Biochemist: The site is an uneven mix of hydrophobic side chains, exposed backbone and charges of both signs. How does a nanobody cover the greasy parts without stranding the polar ones? The target is a DNA polymerase beta domain protein region from Fusobacteriaceae.

Target sequence: MINLRKINLLRDKLQILYNAERVYVFGSYAWGEPTEDSDLDILVISNKFKELSLGKRIAKATDILFDLDFPVDLVVETSEEFNLSKNTRGSLESYVDSKGVVLHG

Starting nanobody: QVQLVESGGGLAKPGGSLRLSCVATGTLSRRNFMGWYRQAPGKDRELVAEIVTGRAALYADSVKGRFTISRDDAKNAVYLQMSDLKSEDTAVYYCNILDFRYPGSKPVVDEYWGQGTRVTVSS

A model of the two together, with the target as the first chain:
Amino acid sequence: MINLRKINLLRDKLQILYNAERVYVFGSYAWGEPTEDSDLDILVISNKFKELSLGKRIAKATDILFDLDFPVDLVVETSEEFNLSKNTRGSLESYVDSKGVVLHG
Amino acid sequence: QVQLVESGGGLAKPGGSLRLSCVATGTLSRRNFMGWYRQAPGKDRELVAEIVTGRAALYADSVKGRFTISRDDAKNAVYLQMSDLKSEDTAVYYCNILDFRYPGSKPVVDEYWGQGTRVTVSS
């Protein structure tokens, strides 16, 4: 089980790396029942690296994630991408907007 | 080792259409990002489109509304439907896959590129 101190340290590192506007927890740690095998699901809103593909934005965090002793599932979107997608019924972004836990922003 | 094979390039007239295909050989993890890049002569390679399962596709502004990316996970394939082609779309198009693996819960990112397929749009 991932404790709050570890989550807050991760949030701080991601905020610095991405110059983040907002950081959410979503998925089981936000609105479900996490197990020992559950990933920590994080969505970062940031306009840094907006010229890169979604995968390459996430790859920027590889060193941060490598040093963790728990698995993290990271999503990185711009403000525009998030706001557009949250208007789609059933989208991840709509659930994150309504039920996500704000760690930063 | 994953290898990517592109096909579907060629010559088109302005306003025409082409469909690019890319098939990956080998095994990909469940978390992968498939995309298309292009490189015109004398220019840097640029992202055209990217898709990951369960998410809206990302497109370069220059191709929004004209190009559609899709994937077929059963075939390990990614496609680019190009419509309303313009001379500015002339480039070598490259398939790209980022494969996120988690051996021992540690992330490893493997990046694969195809050999490229040429698209020429001329009047």

Structural biologist: Every structure and effect on binding here is computed by a model, not measured. Numbering runs sequentially along each chain, with no antibody scheme.

Initially, the binder's Phe33, Leu98, Phe100 and Pro107 lie along the target helix that begins at Leu54, with Glu50 at its start. The binder's Arg31, Arg55 and Glu111 form salt bridges, Glu111 with the target's Lys56. Each trial modifies the parent, the best design so far.

Biochemist: What does Glu50Tyr/Lys106Val do, in CDR2 and CDR3?

Structural biologist: It ranks far worse, and the model cannot place it reliably. The parent's Glu50 hydrogen-bonds to the target's Ser53 and the backbone of Leu54 and Gly55, while Lys106 bonds to the backbone of Phe66 and Leu68. Both charged groups disappear together, so the blame cannot be divided.

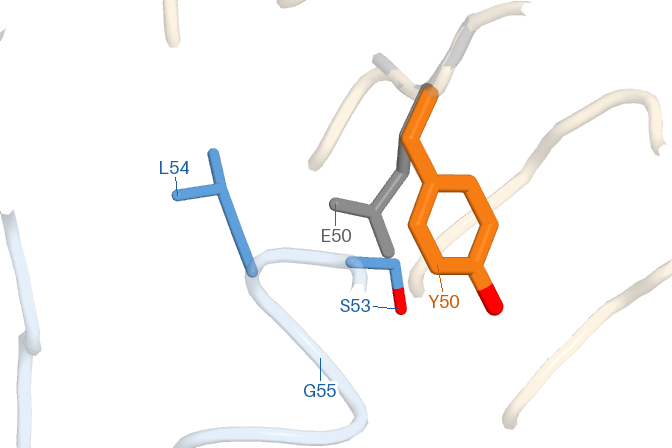
Glu50Tyr on the parent's pose beside Ser53, Leu54 and Gly55, with the old side chain gray, the new one orange and target residues blue. In every panel, a dashed line is a polar contact in that particular model; the description keeps to bonds found in a majority of the models.

Biochemist: And Val108Gly, in CDR3?

Structural biologist: This is expected to enhance affinity and becomes the parent. Val108 has no lasting contact, and glycine only grazes the target's Phe66. However, the binder's Lys106 releases its contacts, Tyr102 settles against the target's Leu65 and bonds to its backbone, and Arg31 bonds to the backbone of Val72. Glycine's flexibility plausibly lets the loop rearrange.

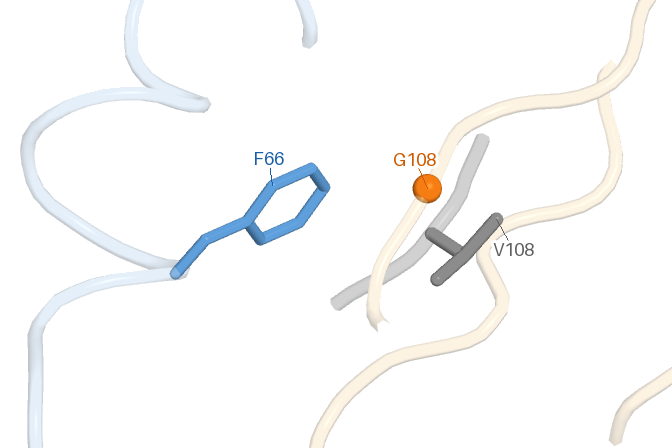
Val108Gly near the target's Phe66.

Biochemist: What about Gly104Asp/Lys106Arg, in the same loop?

Structural biologist: The predicted effect is positive, so both substitutions join Gly108 in the new parent. Neither position holds a steady target contact before or after, which leaves the gain unexplained.

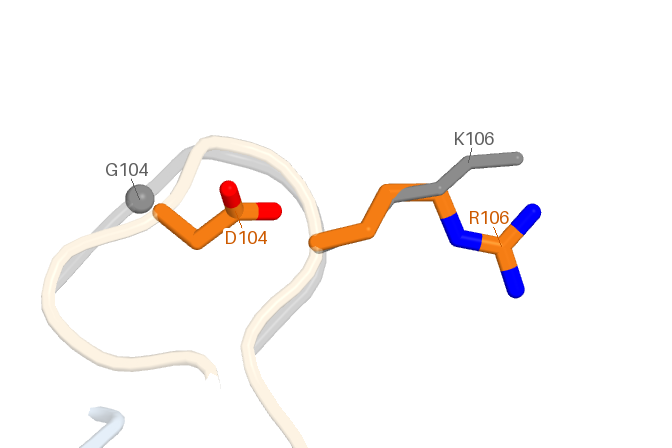
Gly104Asp/Lys106Arg, with no target residue close enough to draw.

Biochemist: How does Leu58Phe/Gly108Val fare?

Structural biologist: It is much less likely to bind, by the model. In CDR2, Leu58 rests on the target's Leu54, whereas phenylalanine merely brushes Glu81. With valine restored, the binder's Arg106 takes up Lys106's old contacts, and Tyr102 leaves the target's Leu65 and Phe66. That suggests the earlier loop arrangement returns, though either substitution could be costly.

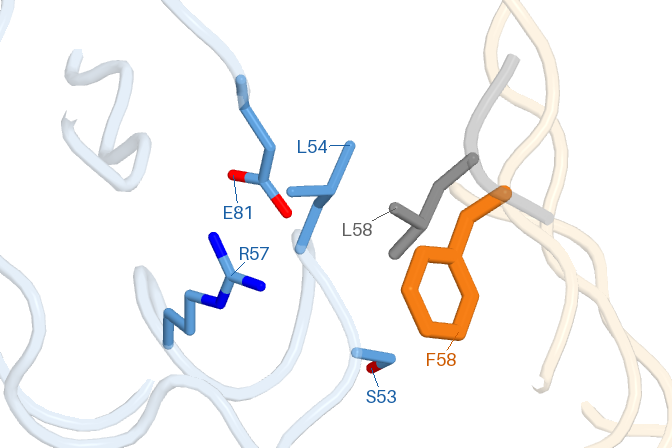
Leu58Phe near the target's Ser53, Leu54, Arg57 and Glu81.

Biochemist: And Leu58Ile/Gly108Ser?

Structural biologist: A large drop in affinity is expected. Isoleucine keeps the contact with the target's Leu54, but Ser108 finds no steady partner, and the binder's Tyr102 loses its bond to Leu65 and its contact with Phe66. Even a small side chain at 108 may disturb the loop, although serine is not tested alone.

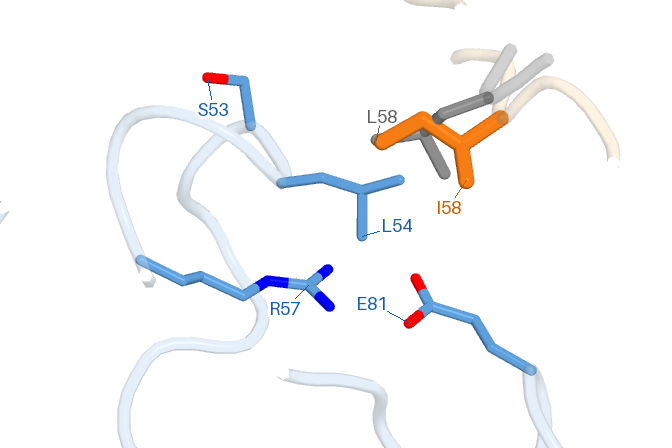
Leu58Ile near the target's Ser53, Leu54, Arg57 and Glu81.

Biochemist: What happens with Leu98Gly/Pro107Ile, both in CDR3?

Structural biologist: The predicted effect is strongly negative, with no dependable docking. Leu98 normally covers the target's Gly55 and Lys56, and Pro107 lies against Phe66. Stripping away a hydrophobic side chain and removing proline's backbone constraint could each contribute.

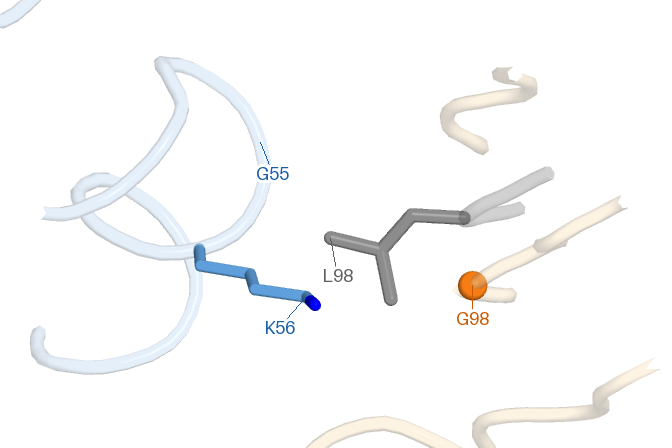
Leu98Gly beside the target's Gly55 and Lys56.

Biochemist: Does Arg31Ile, in CDR1, change things?

Structural biologist: It is expected to hurt badly, and the binding geometry becomes uncertain. The parent's Arg31 forms a salt bridge with Asp73 and a hydrogen bond to the backbone of Leu74, on a target strand. Isoleucine's side chain can do neither, which probably removes an anchor.

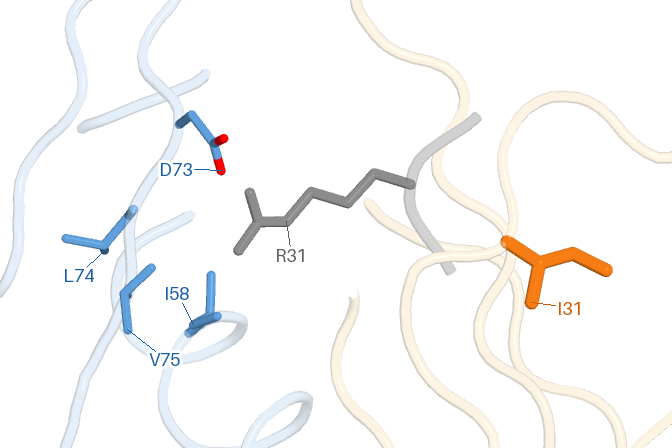
Arg31Ile on the parent's pose, near the target's Ile58, Asp73, Leu74 and Val75.

Biochemist: What of Glu50Val/Leu58Phe, within CDR2?

Structural biologist: The pair ranks far below the parent and yields no trustworthy complex. Valine cannot accept Glu50's hydrogen bonds, and phenylalanine may fit the target's Leu54 poorly. Their effects are inseparable here.

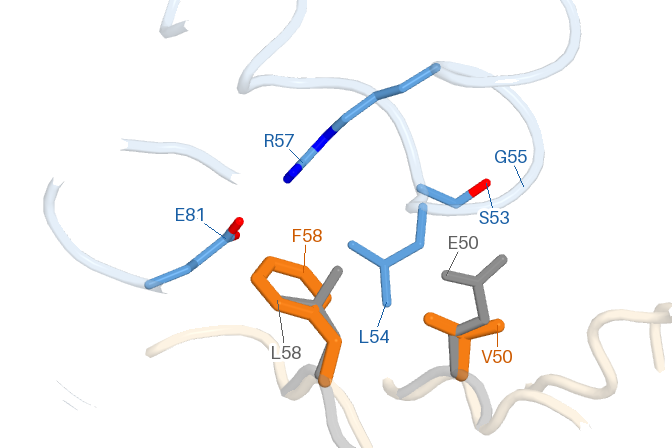
Glu50Val/Leu58Phe on the parent's pose, near the target's Ser53, Leu54, Gly55, Arg57 and Glu81.

Biochemist: And Glu50Arg alone?

Structural biologist: Binding is far less likely, by the model, which settles on no clear placement. The first turn of a helix exposes backbone NH groups and a partial positive charge. Glutamate suits that setting at the target's Leu54 and Gly55, whereas arginine presumably offers donors where acceptors are needed.

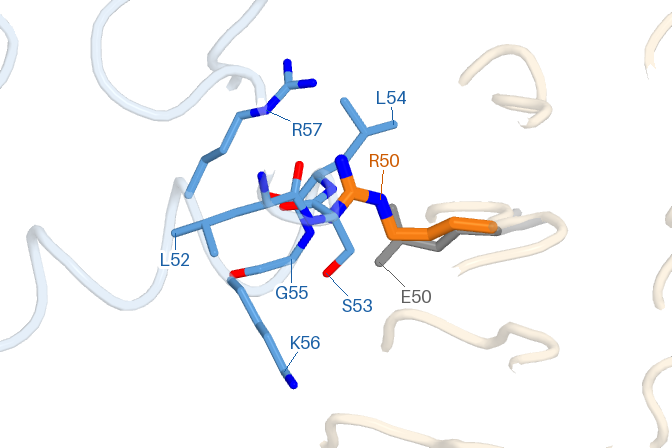
Glu50Arg on the parent's pose, beside target residues Leu52 through Arg57.

Biochemist: How about Arg55Asn/Pro107Ser?

Structural biologist: Affinity is expected to fall sharply, and the pose is unreliable. The binder's Arg55, in CDR2, bridges the target's Glu77 and Glu93, and asparagine lacks its charge and reach. Serine also replaces the proline ring that meets Phe66, so either loss may matter.

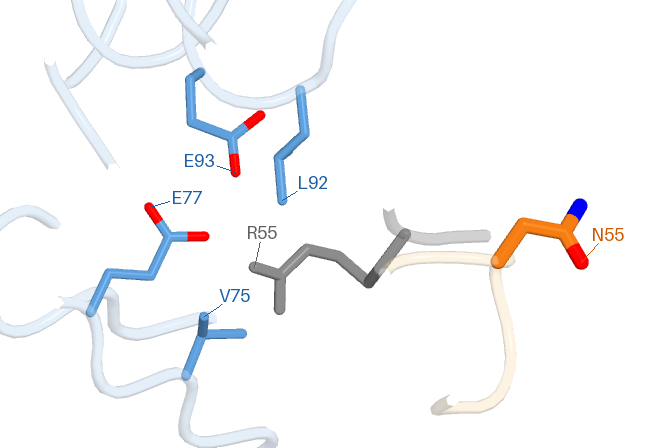
Arg55Asn near the target's Val75, Glu77, Leu92 and Glu93.

Biochemist: What comes of Leu98Ile/Tyr102Trp?

Structural biologist: It ranks much worse. Ile98 keeps leucine's contacts. Trp102 retains the backbone bond to the target's Leu65 and spreads onto Leu68, Phe70 and Pro71, but loses tyrosine's bond to Val72. The binder's Arg55 also trades its salt bridges for contact with Leu92. Broader hydrophobic coverage apparently fails to repay those polar losses.

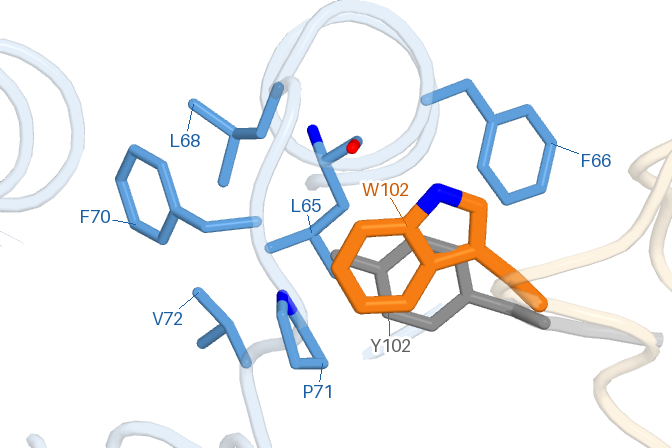
Tyr102Trp among the target's Leu65, Phe66, Leu68, Phe70, Pro71 and Val72.

Biochemist: And Leu98Phe/Phe100Trp?

Structural biologist: The model predicts a large negative effect. Phe98 adds contact with the target's Ala59. Phe100 sits over Gly55, Ile58 and Ala59, but tryptophan leaves Gly55 and extends to Thr62, Leu65 and Phe66. The binder's Tyr102 gains a backbone bond to Phe70, while Glu50 loses its bond to Ser53. The added bulk may shift the binder along the helix.

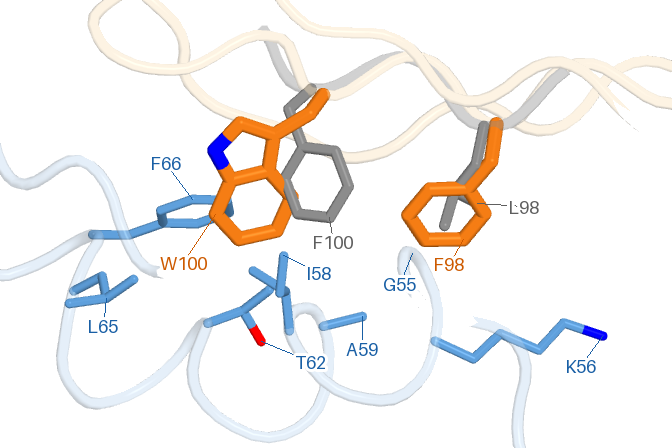
Leu98Phe/Phe100Trp along the target's Gly55, Lys56, Ile58, Ala59, Thr62, Leu65 and Phe66.

Biochemist: Where does Glu50Gln/Pro103Phe land?

Structural biologist: It ranks far worse, without a convincing bound arrangement. Glutamine keeps glutamate's length but drops the charge facing the helix start. Phenylalanine replaces a CDR3 proline that touches the target's Pro71 and may shape the loop, so this is no clean test of charge.

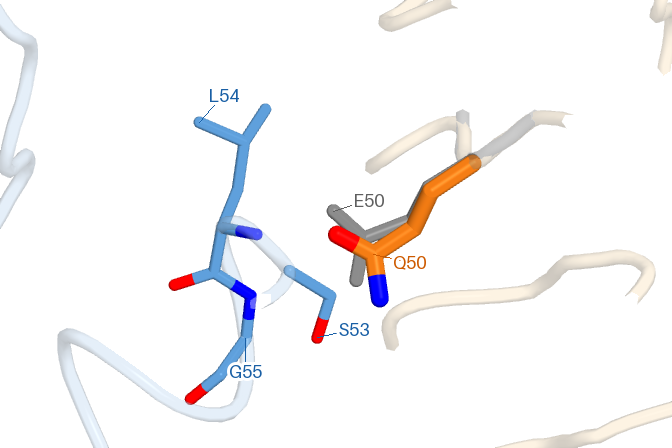
Glu50Gln on the parent's pose, beside the target's Ser53, Leu54 and Gly55.

Biochemist: What about Phe100His/Val109Gln, in CDR3?

Structural biologist: This is expected to hurt greatly, and no pose is well supported. Histidine brings polarity to the nonpolar patch around the target's Ile58. Val109 only skims Thr62 and Phe66, making position 100 the likelier cause, though that is unproven.

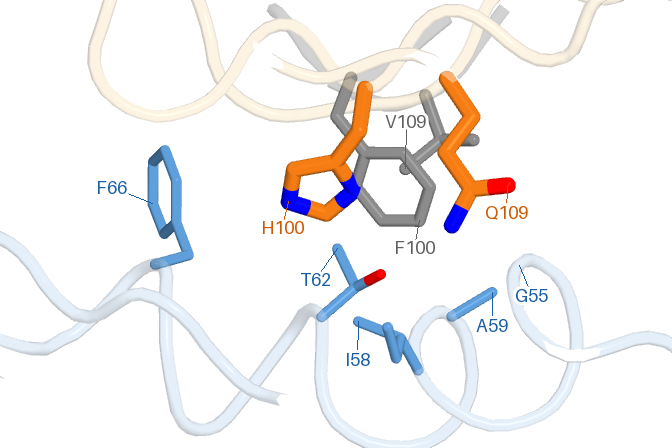
Phe100His/Val109Gln near the target's Gly55, Ile58, Ala59, Thr62 and Phe66.

Biochemist: How does Glu50Asp do?

Structural biologist: It is expected to reduce affinity, though less severely than Glu50Arg. Aspartate still touches the target's Ser53 and bonds to the backbone of Leu54, but the hydrogen bonds to Ser53 and Gly55 go, as do the salt bridges of the binder's Arg55. With charge unchanged, reach seems to matter too.

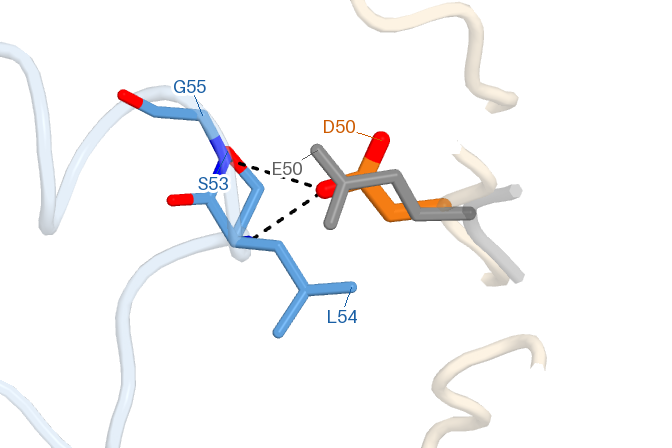
Glu50Asp beside the target's Ser53, Leu54 and Gly55.

Biochemist: And Phe100Tyr?

Structural biologist: The model makes it much less likely to bind. Tyrosine stays on the target's Ile58 and Ala59 and hydrogen-bonds to the backbone of Gly55 and Ala59, while the binder's Tyr102 gains a bond to Phe70. Yet the snug contact with Gly55 goes, and Arg55 loses the target's Glu93. Accommodating a hydroxyl may cost more than its bonds return.

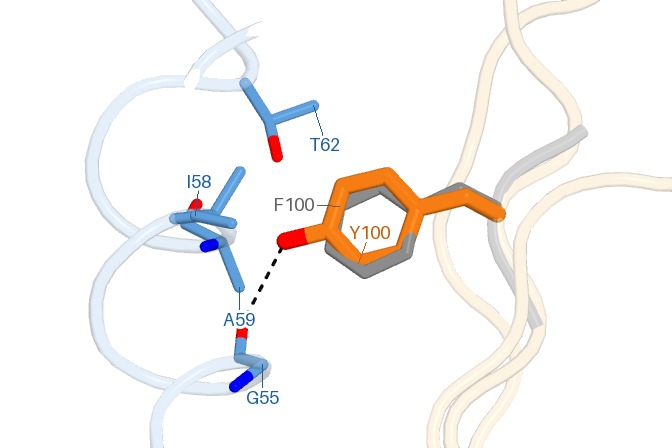
Phe100Tyr near the target's Gly55, Ile58, Ala59 and Thr62.

Biochemist: What does Pro107Ile do by itself?

Structural biologist: Its predicted effect is heavily negative. Isoleucine still meets the target's Phe66, but the binder's Tyr102 comes away from Leu65 and Phe66. Proline probably serves to hold the loop in shape, which hydrophobicity alone cannot do.

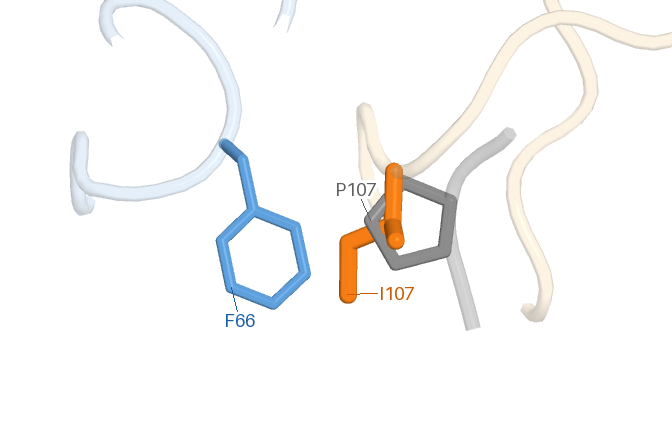
Pro107Ile against the target's Phe66.

Biochemist: And Arg31His?

Structural biologist: It ranks far worse. Shorter and mostly neutral, histidine scarcely reaches the target's Asp73, giving up the salt bridge and the backbone bond to Leu74. A new contact between the binder's Val109 and the target's Phe66 apparently cannot compensate.

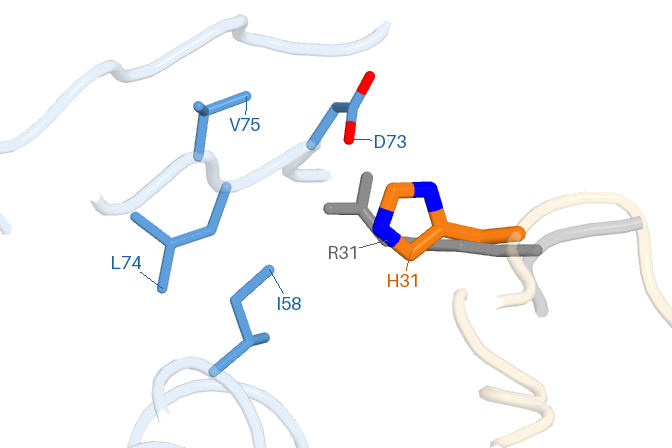
Arg31His near the target's Ile58, Asp73, Leu74 and Val75.

Biochemist: Which design comes out best overall?

Structural biologist: The one carrying Gly104Asp/Lys106Arg/Val108Gly. It ranks better than the start, and its predicted interface is moderately confident.

Final nanobody: QVQLVESGGGLAKPGGSLRLSCVATGTLSRRNFMGWYRQAPGKDRELVAEIVTGRAALYADSVKGRFTISRDDAKNAVYLQMSDLKSEDTAVYYCNILDFRYPDSRPGVDEYWGQGTRVTVSS

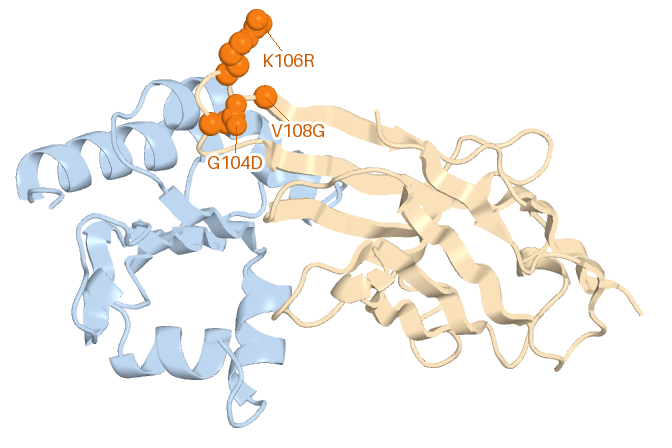
The final complex, with the target pale blue, the binder pale orange and side chains that differ from the start as orange spheres.

Biochemist: So what does this target want from a binder?

Structural biologist: The predictions favor long, charged anchors around a closely fitted hydrophobic middle. On the binder, that means glutamate at 50 for the helix start and arginine at 31 for the target's Asp73. Arg55 facing Glu77 and Glu93, and Glu111 facing Lys56, complete the charge pairing, though neither is tested alone.

Between them, the target helix suits plain phenylalanine at binder position 100, flanked by Phe33, Leu58 and Leu98, whose individual importance is less certain. In CDR3, the predictions favor Pro107 and Gly108, apparently to seat Tyr102 against the target's Leu65, Phe66 and Val72. Asp104 and Arg106 help as a pair, for unclear reasons.

They disfavor shortening, neutralizing or reversing the anchors at 31 and 50, adding a hydroxyl at 100, and restoring a side chain at 108. Larger aromatic rings also fare poorly in the combinations tried, where new contacts come with the loss of existing hydrogen bonds or salt bridges.